Researcher: The target is Mini-ribonuclease 3 from Peptoniphilus: MDENLNIFLSKGKILTKDQARQYSPLALAFIGDGVYELFIRTKVLNKNKKASTLHRESAREVKASAQARKILEIMDLLEEDEIYIFKRGRNAKPHTMAKNASVIDYKNATGLEALFGYLYLTGQDLRMSQLIDLMEEK

The starting binder is a nanobody: QVQLVESGGGLVQAGGSLRLSCAASGFTSRIKFIAWFRRAPGKEREFVAAIKWSSGSAFYTDSVKGRFTISRDHAKNTVSLQMNSLRPEDTAVYYCATLLIGRSSYYWGQGTRVTVSA

A model of the two together, with the target as the first chain:
Amino acid sequence: MDENLNIFLSKGKILTKDQARQYSPLALAFIGDGVYELFIRTKVLNKNKKASTLHRESAREVKASAQARKILEIMDLLEEDEIYIFKRGRNAKPHTMAKNASVIDYKNATGLEALFGYLYLTGQDLRMSQLIDLMEEK
Amino acid sequence: QVQLVESGGGLVQAGGSLRLSCAASGFTSRIKFIAWFRRAPGKEREFVAAIKWSSGSAFYTDSVKGRFTISRDHAKNTVSLQMNSLRPEDTAVYYCATLLIGRSSYYWGQGTRVTVSA
């Protein structure tokens, strides 16, 4: 049986796309924030770098302005369902705002996080890796 | 600045094959990825396939998976789209586009027409 980390983290259950769509966009963004950060931290991890460098590099990649730029760069490469989830997250009304992020950046970052929450809950690990690869600068 | 020129379009019967080419010139060392999009008559432009320039990782929209193959040639600064098992619904103007490292806007080619007859 082919097992993956999502089964463990999702209590051993992978949702259908319809089931995942039933979550609120802010709930998807909640879990997606952690998932996206895990992918970024894994990407920057290097045994030859100091922990302070790893923190600085990952923080640069996960801040709202960086997330917003990256998702907008690849928007046209997304599938219809992915675009739908992104827009739901972007259009969700936040209760608080980061002090140094524009409203537009914050909304787009929330859309990206909702997308990653959706992909995670539906077990689309390869797709998450592909999107990270497409968003990578180098 | 980068310029993209598509070629290889034409008329082909359903079930046939066609190979499109996209030649890049200019600041090609900064290419992040090259993608193919298409626009059918009366439709919005849609994504077809992309290739990450550095890694060669390929990505496809669902409707073309298994039929289309994207590939790159670093030495010639070209990207090819091999289109097999063509269907009339593949009829469109095909565009290549690229995003450069550090830019937020795509550079677009002029397009090449593909017509698939029944």
């Amino acid at each position: 049986m082919d097992e993956n980390l999502n089964i463990f983290l999702s209590k051993g259950k992978i949702l259908t796309k319809d089931q995942a769509r039933q979550y609120s966009p802010l709930a998807l963004a909640f879990i997606g924030d952690g998932v996206y950060e895990l992918f970024i931290r894994t990407k920057v991890l290097n045994k030859n770098k100091k922990a302070s460098t790893l923190h600085r590099e990952s923080a640069r990649e996960v801040k709202a302005s960086a997330q917003a730029r990256k998702i907008l760069e690849i928007m046209d490469l997304l599938e219809e369902d992915e675009i739908y989830i992104f827009k739901r997250g972007r259009n969700a009304k936040p209760h608080t705002m980061a002090k140094n992020a524009s409203v537009i950046d914050y909304k787009n970052a929330t859309g990206l996080e909702a997308l990653f929450g959706y992909l995670y809950l539906t077990g689309q690990d390869l797709r998450m890796s592909q999107l990270i690869d497409l968003m990578e600068e180098k | 600045q980068v310029q993209l020129v598509e070629s290889g379009g034409g008329l082909v019967q359903a079930g046939g094959s066609l190979r499109l080419s996209c030649a890049a010139s200019g600041f090609t060392s900064r290419i992040k990825f090259i993608a193919w999009f298409r626009r059918a008559p009366g439709k919005e432009r849609e994504f077809v396939a992309a290739i990450k320039w550095s890694s060669g990782s390929a990505f496809y929209t669902d409707s073309v998976k298994g039929r289309f193959t994207i590939s790159r040639d670093h030495a010639k600064n070209t990207v090819s789209l091999q289109m097999n098992s063509l269907r009339p619904e593949d009829t469109a103007v095909y565009y290549c586009a690229t995003l450069l490292i550090g830019r937020s806007s795509y550079y677009w080619g002029q397009g090449t027409r593909v017509t698939v007859s029944a």

Where do they meet?

Modeller: At a largely helical, acidic patch. The target's Glu73, Asp76, Asp133, Glu136 and Glu137 offer negative charges, while its Leu77 and Leu134 offer nonpolar surface. All structures and binding effects here are computed, not measured. Numbering is sequential along each chain, with no antibody scheme.

Researcher: What does the binder mutation Ile101 to Val do, in CDR3?

Modeller: It is predicted to be harmless, with no gain. Both side chains only graze the target's Glu137, so trimming a carbon changes little. The starting design remains the incumbent, the best so far, on which each round builds.

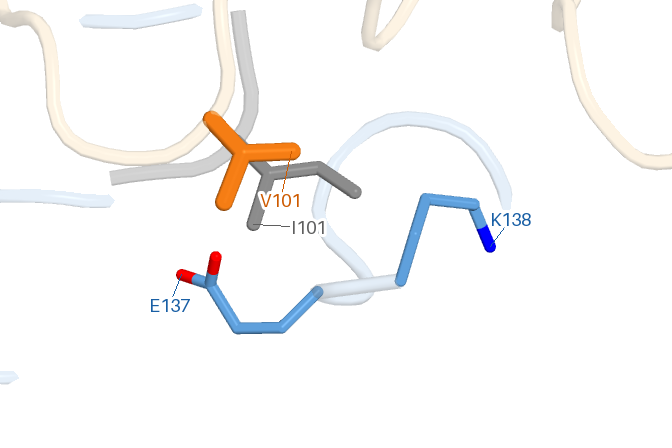
Ile101 to Val, with the old side chain gray, the new one orange, and target Glu137 and Lys138 blue. Throughout, dashed lines are the polar contacts of just the one model drawn; a bond that most other predictions lack is treated as absent in the text.

Researcher: And Leu99 to Arg, in the same loop?

Modeller: That is expected to hurt badly. Leucine rests against the target's Glu73. Arginine might seem a natural partner for that acid, but the variant has no reliably modelled binding position. Perhaps fit matters more than charge here.

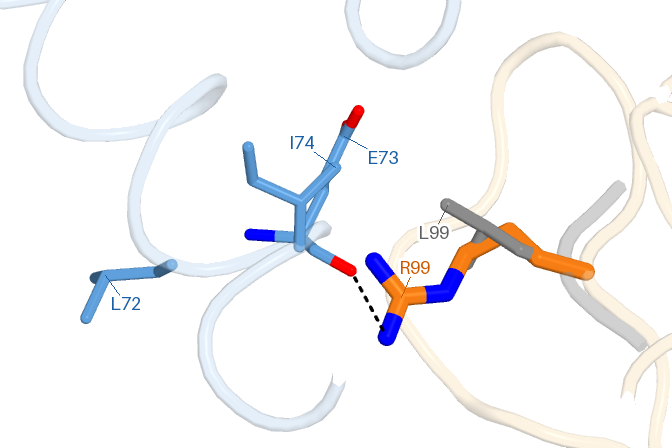
Leu99 to Arg, with target Leu72, Glu73 and Ile74.

Researcher: What about Leu99 to Gly?

Modeller: Predicted affinity is far lower. Glycine removes the side chain that lies against target Glu73, and the complex becomes uncertain. Lost packing or a floppier loop could be responsible.

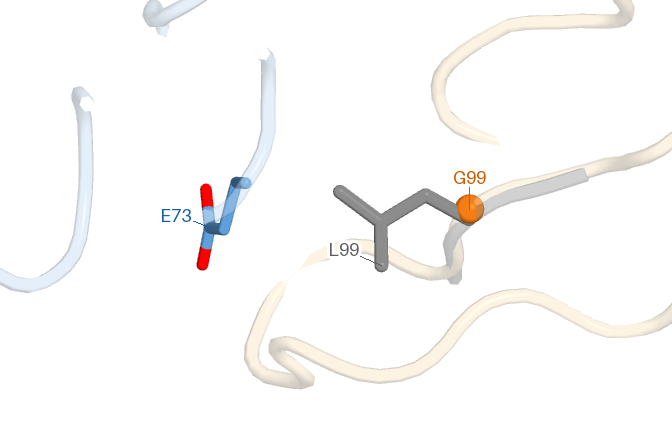
Leu99 to Gly, overlaid on the incumbent's pose beside target Glu73.

Researcher: In CDR2, how does Lys52 to His fare?

Modeller: It is predicted to be harmful. Lysine forms a salt bridge with target Asp133 and hydrogen bonds to the target backbone at Asp133 and Glu136. Histidine, shorter and mostly neutral, probably cannot replace those, though its placement is too uncertain to tell.

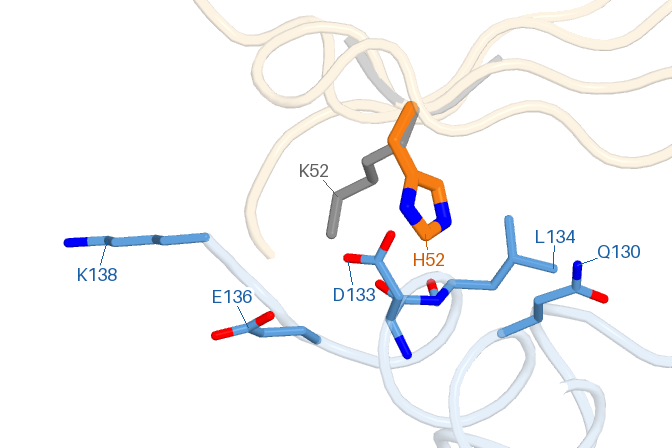
Lys52 to His, overlaid on the incumbent's pose near target Asp133, Leu134 and Glu136.

Researcher: And nearby, Ser54 to Tyr?

Modeller: This is predicted to be very damaging. Serine just brushes the target's Lys138, and with tyrosine no dependable arrangement emerges. There may be too little room for a ring.

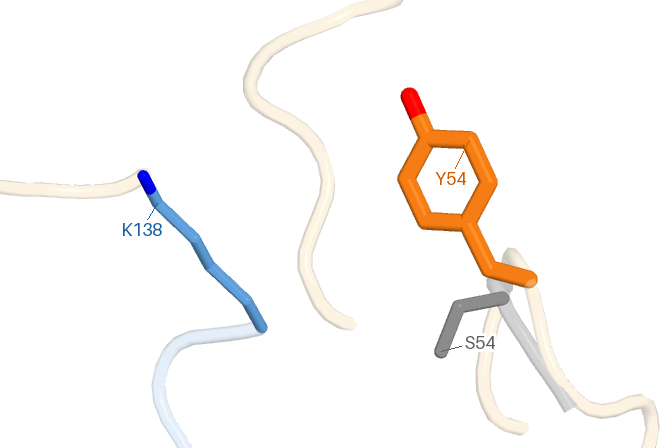
Ser54 to Tyr, overlaid on the incumbent's pose beside target Lys138.

Researcher: What happens with Lys52 to Arg?

Modeller: Predicted affinity is lower. Arginine keeps both backbone hydrogen bonds, adds one to target Lys138 and leans on target Glu136. But the Asp133 salt bridge goes, as does the bond from binder Lys32 to the target's Met135 backbone. The broader charged group may unsettle its surroundings.

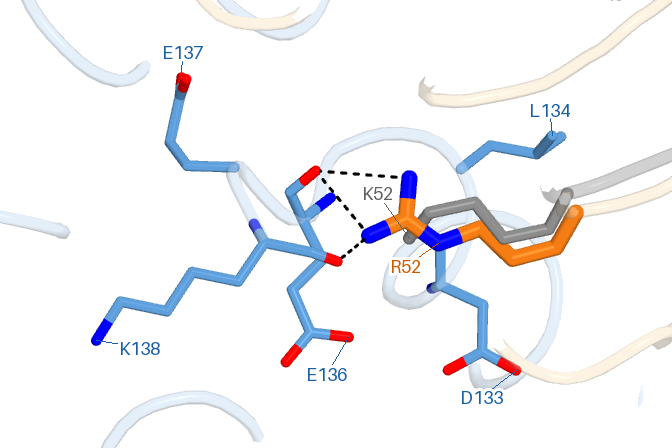
Lys52 to Arg, with target Asp133, Glu136 and Lys138.

Researcher: In CDR1, what about Lys32 to Tyr?

Modeller: It is expected to hurt greatly. Lysine pairs with the target's Glu73 and Glu137, and also touches its Met135 and bonds to that residue's backbone. The variant cannot be placed with confidence, plausibly because neutral tyrosine can form neither salt bridge.

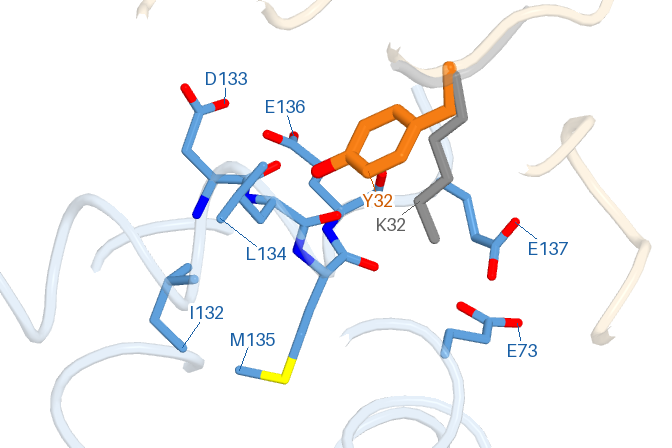
Lys32 to Tyr, overlaid on the incumbent's pose near target Glu73, Met135 and Glu137.

Researcher: And Ile101 to Asp?

Modeller: That is predicted to be tolerated, leaving the incumbent in place. A faint contact with target Glu137 becomes a meeting of like charges. Binder Lys32 also loses its bond to target Met135, and binder Phe33 its packing against target Leu134. The contacts do not explain why this costs so little.

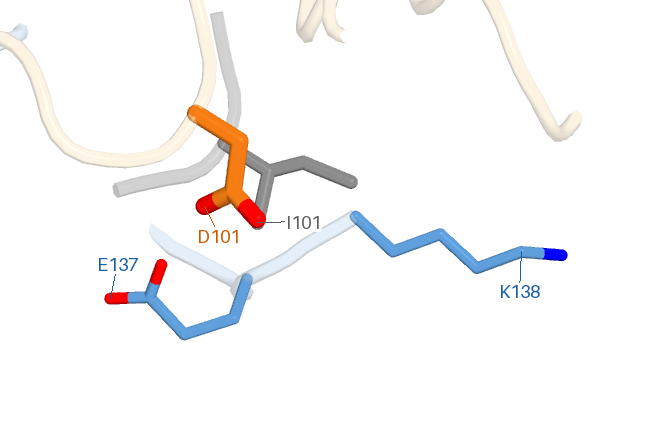
Ile101 to Asp, with target Glu137 and Lys138.

Researcher: How does Ser55 to Arg do, in CDR2?

Modeller: It is predicted to be helpful. Serine scarcely reaches the target's Asp133, whereas arginine forms salt bridges with both Asp133 and Glu136. A long, positive side chain seems well suited to these acids. Elsewhere, the backbone of binder Asp62 gains a hydrogen bond to target Glu79. This design becomes the incumbent.

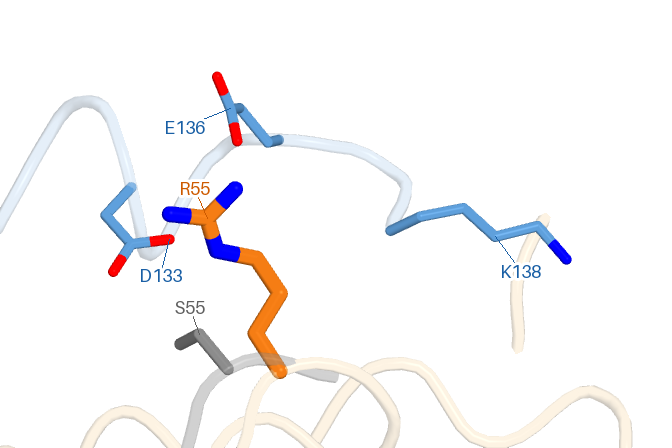
Ser55 to Arg, with target Asp133, Glu136 and Lys138.

Researcher: Further along CDR2, Phe59 to Asn?

Modeller: Predicted affinity is much lower. The ring lies across the target's Gln130, Asp133 and Leu134, and without it the binding geometry is unresolved. Small, polar asparagine is probably a poor cover for that leucine.

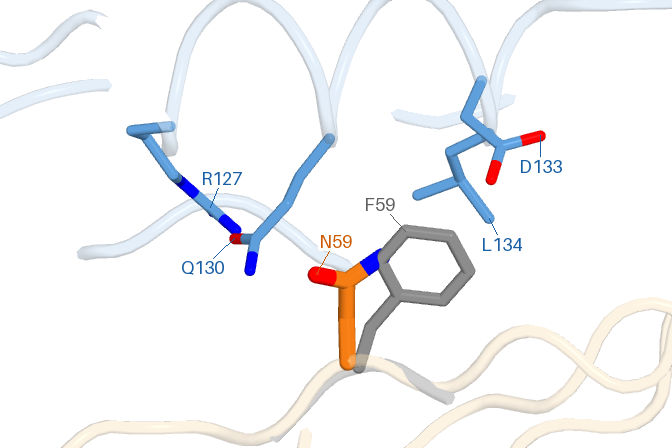
Phe59 to Asn, overlaid on the incumbent's pose near target Gln130, Asp133 and Leu134.

Researcher: What about Tyr106 to Lys, in CDR3?

Modeller: That is expected to help. Lysine keeps tyrosine's hydrogen bond to the target's Glu73 backbone, and trades packing against its Leu77 for a salt bridge with its Asp76. The charge pair is apparently worth more here. Lys106 joins Arg55 in the incumbent.

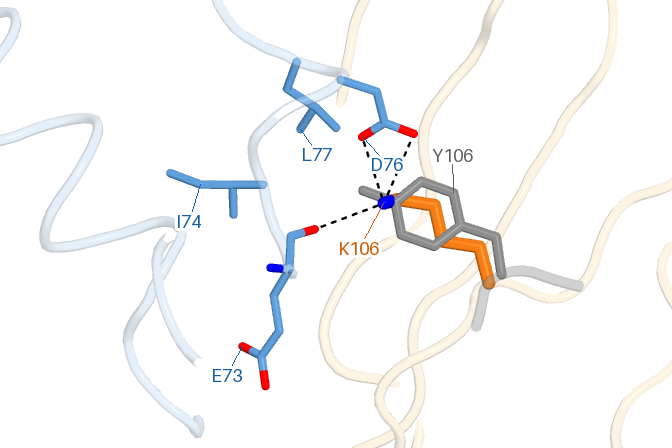
Tyr106 to Lys, with target Glu73, Asp76 and Leu77.

Researcher: And Arg103 to Gly, in that loop?

Modeller: Predicted affinity is about the same. Either residue has only marginal contact with target Glu73, so this charge seems to contribute little. The backbone of binder Gly102 gains a hydrogen bond to target Glu137, but the incumbent stands.

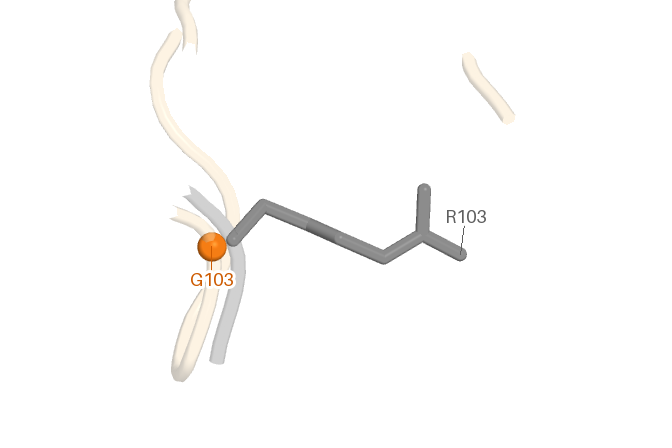
Arg103 to Gly, with no target residue near enough to draw.

Researcher: Back in CDR2, Ser57 to Thr?

Modeller: The mutation is predicted to be damaging. Serine hydrogen bonds to the target's Asp133, while threonine hardly meets it, and binder Lys52 loses its salt bridge to the same acid. The added methyl may turn the hydroxyl away or crowd its neighbours.

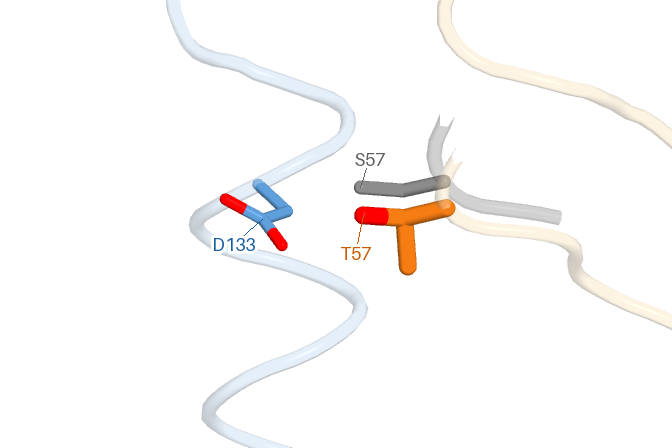
Ser57 to Thr, with target Asp133.

Researcher: What does Leu99 to His do?

Modeller: It is predicted to be very harmful. Yet histidine still sits against target Glu73 and adds a hydrogen bond to its backbone, while binder Lys32 is no longer close to the like charge of target Lys70. These contacts do not account for the result.

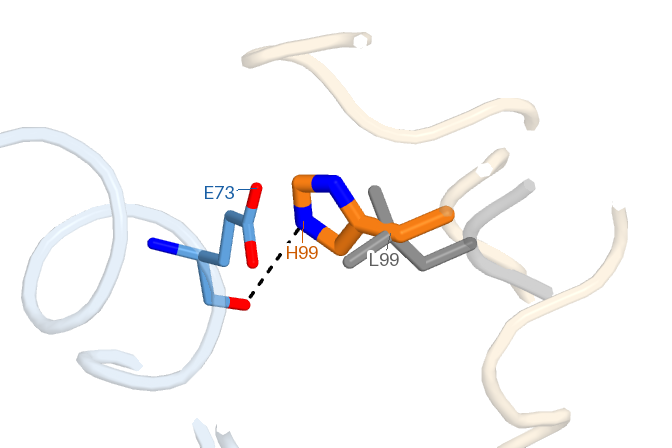
Leu99 to His, with target Glu73.

Researcher: And Phe59 to Ile?

Modeller: This is predicted to be advantageous, and it enters the incumbent. Isoleucine keeps contact with the target's Gln130 and Leu134 and exchanges Asp133 for Leu77, suggesting that a branched, nonpolar side chain fits the two leucines better. Binder Ser54 gains a hydrogen bond to the target's Lys138 backbone, and the binder's Ala58 backbone gains one to Gln130. Binder Lys52 loses its salt bridge to Asp133, so that loss alone may not explain the earlier setbacks.

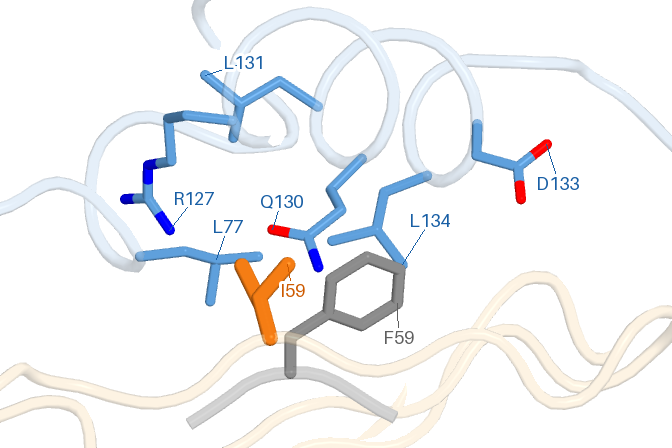
Phe59 to Ile, with target Leu77, Gln130, Asp133 and Leu134.

Researcher: How about Arg103 to Tyr?

Modeller: It is predicted to be harmless but no better, so arginine stays. The ring, like the arginine, merely skims target Glu73.

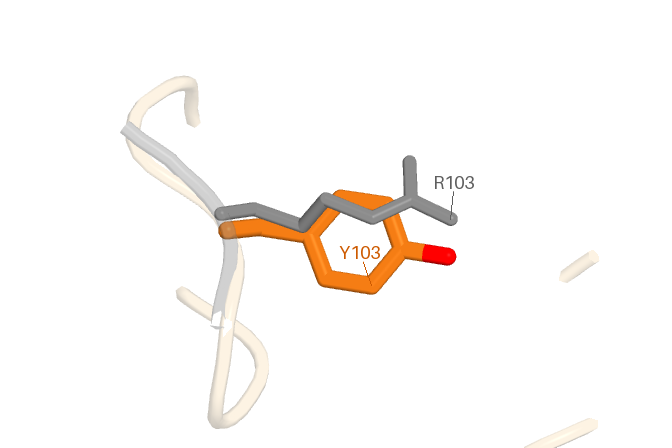
Arg103 to Tyr, with no target residue near enough to draw.

Researcher: And Lys32 to His?

Modeller: Predicted affinity is far lower. Although close to the target's Lys70, lysine bridges its Glu73 and Glu137 and bonds to its Met135 backbone. Histidine gives no trustworthy model of the complex. As with tyrosine, the likely loss is a positive charge on a long, flexible arm.

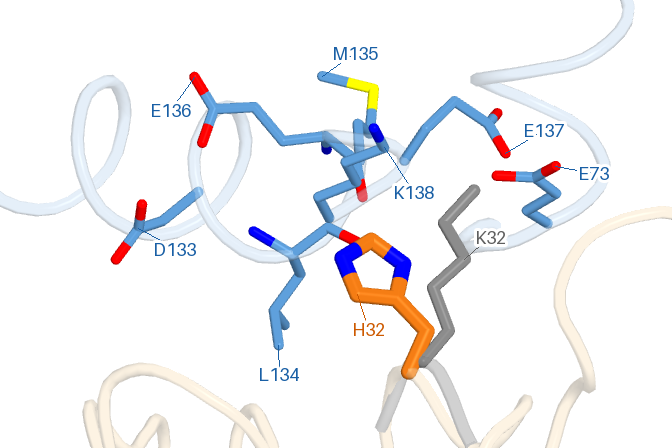
Lys32 to His, overlaid on the incumbent's pose near target Glu73, Met135 and Glu137.

Researcher: What about Ile101 to Arg?

Modeller: It is predicted to be tolerated, without displacing the incumbent. Arginine lies against target Glu137, which isoleucine only grazes, but forms no salt bridge. Placing opposite charges near each other does not guarantee that they pair.

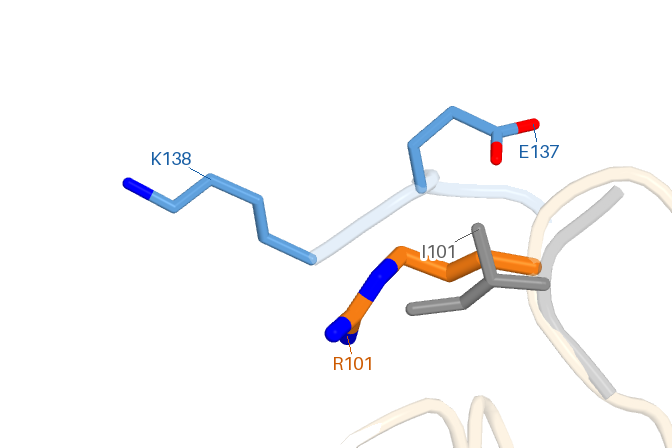
Ile101 to Arg, with target Glu137 and Lys138.

Researcher: Which design comes out best?

Modeller: The one carrying Ser55 to Arg, Tyr106 to Lys and Phe59 to Ile. Its predicted affinity is far higher than the starting design's, and its interface is modelled with confidence. Its sequence is: QVQLVESGGGLVQAGGSLRLSCAASGFTSRIKFIAWFRRAPGKEREFVAAIKWSRGSAIYTDSVKGRFTISRDHAKNTVSLQMNSLRPEDTAVYYCATLLIGRSSKYWGQGTRVTVSA

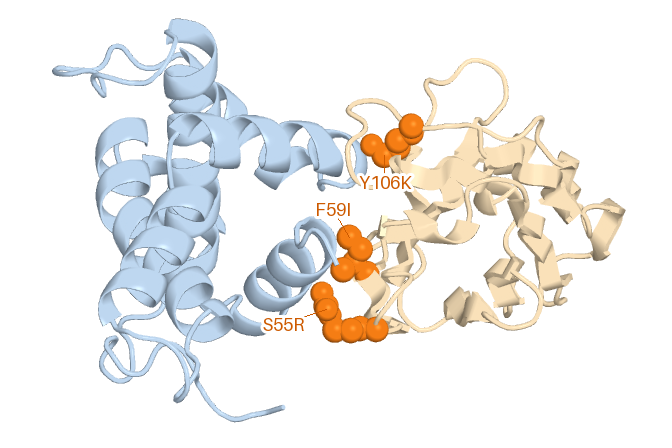
The whole final complex, with the target pale blue, the binder pale orange, and the changed side chains Arg55, Ile59 and Lys106 as orange spheres.

Researcher: So what does this target want from a binder?

Modeller: The predictions favor well-placed positive charges around a nonpolar core. Binder Lys32 pairs with target Glu73 and Glu137, Arg55 with target Asp133 and Glu136, and Lys106 with target Asp76. Binder Lys52 bonds to the backbone near the target's C-terminus, and is preferred over both histidine and arginine.

For the core, binder Ile59 covers the target's Leu77 and Leu134. The binder's Phe33, Phe37 and Phe47 add packing, though no round tests them. Leucine is favored at binder position 99, despite facing an acid, and small serines at 54 and 57 supply hydrogen bonds.

The predictions argue against replacing the binder's Lys32 or Leu99, enlarging those serines, or putting a small polar residue at 59. Positions 101 and 103 accept varied side chains without benefit, so added positive charge is expected to help only where it can actually pair with a target acid.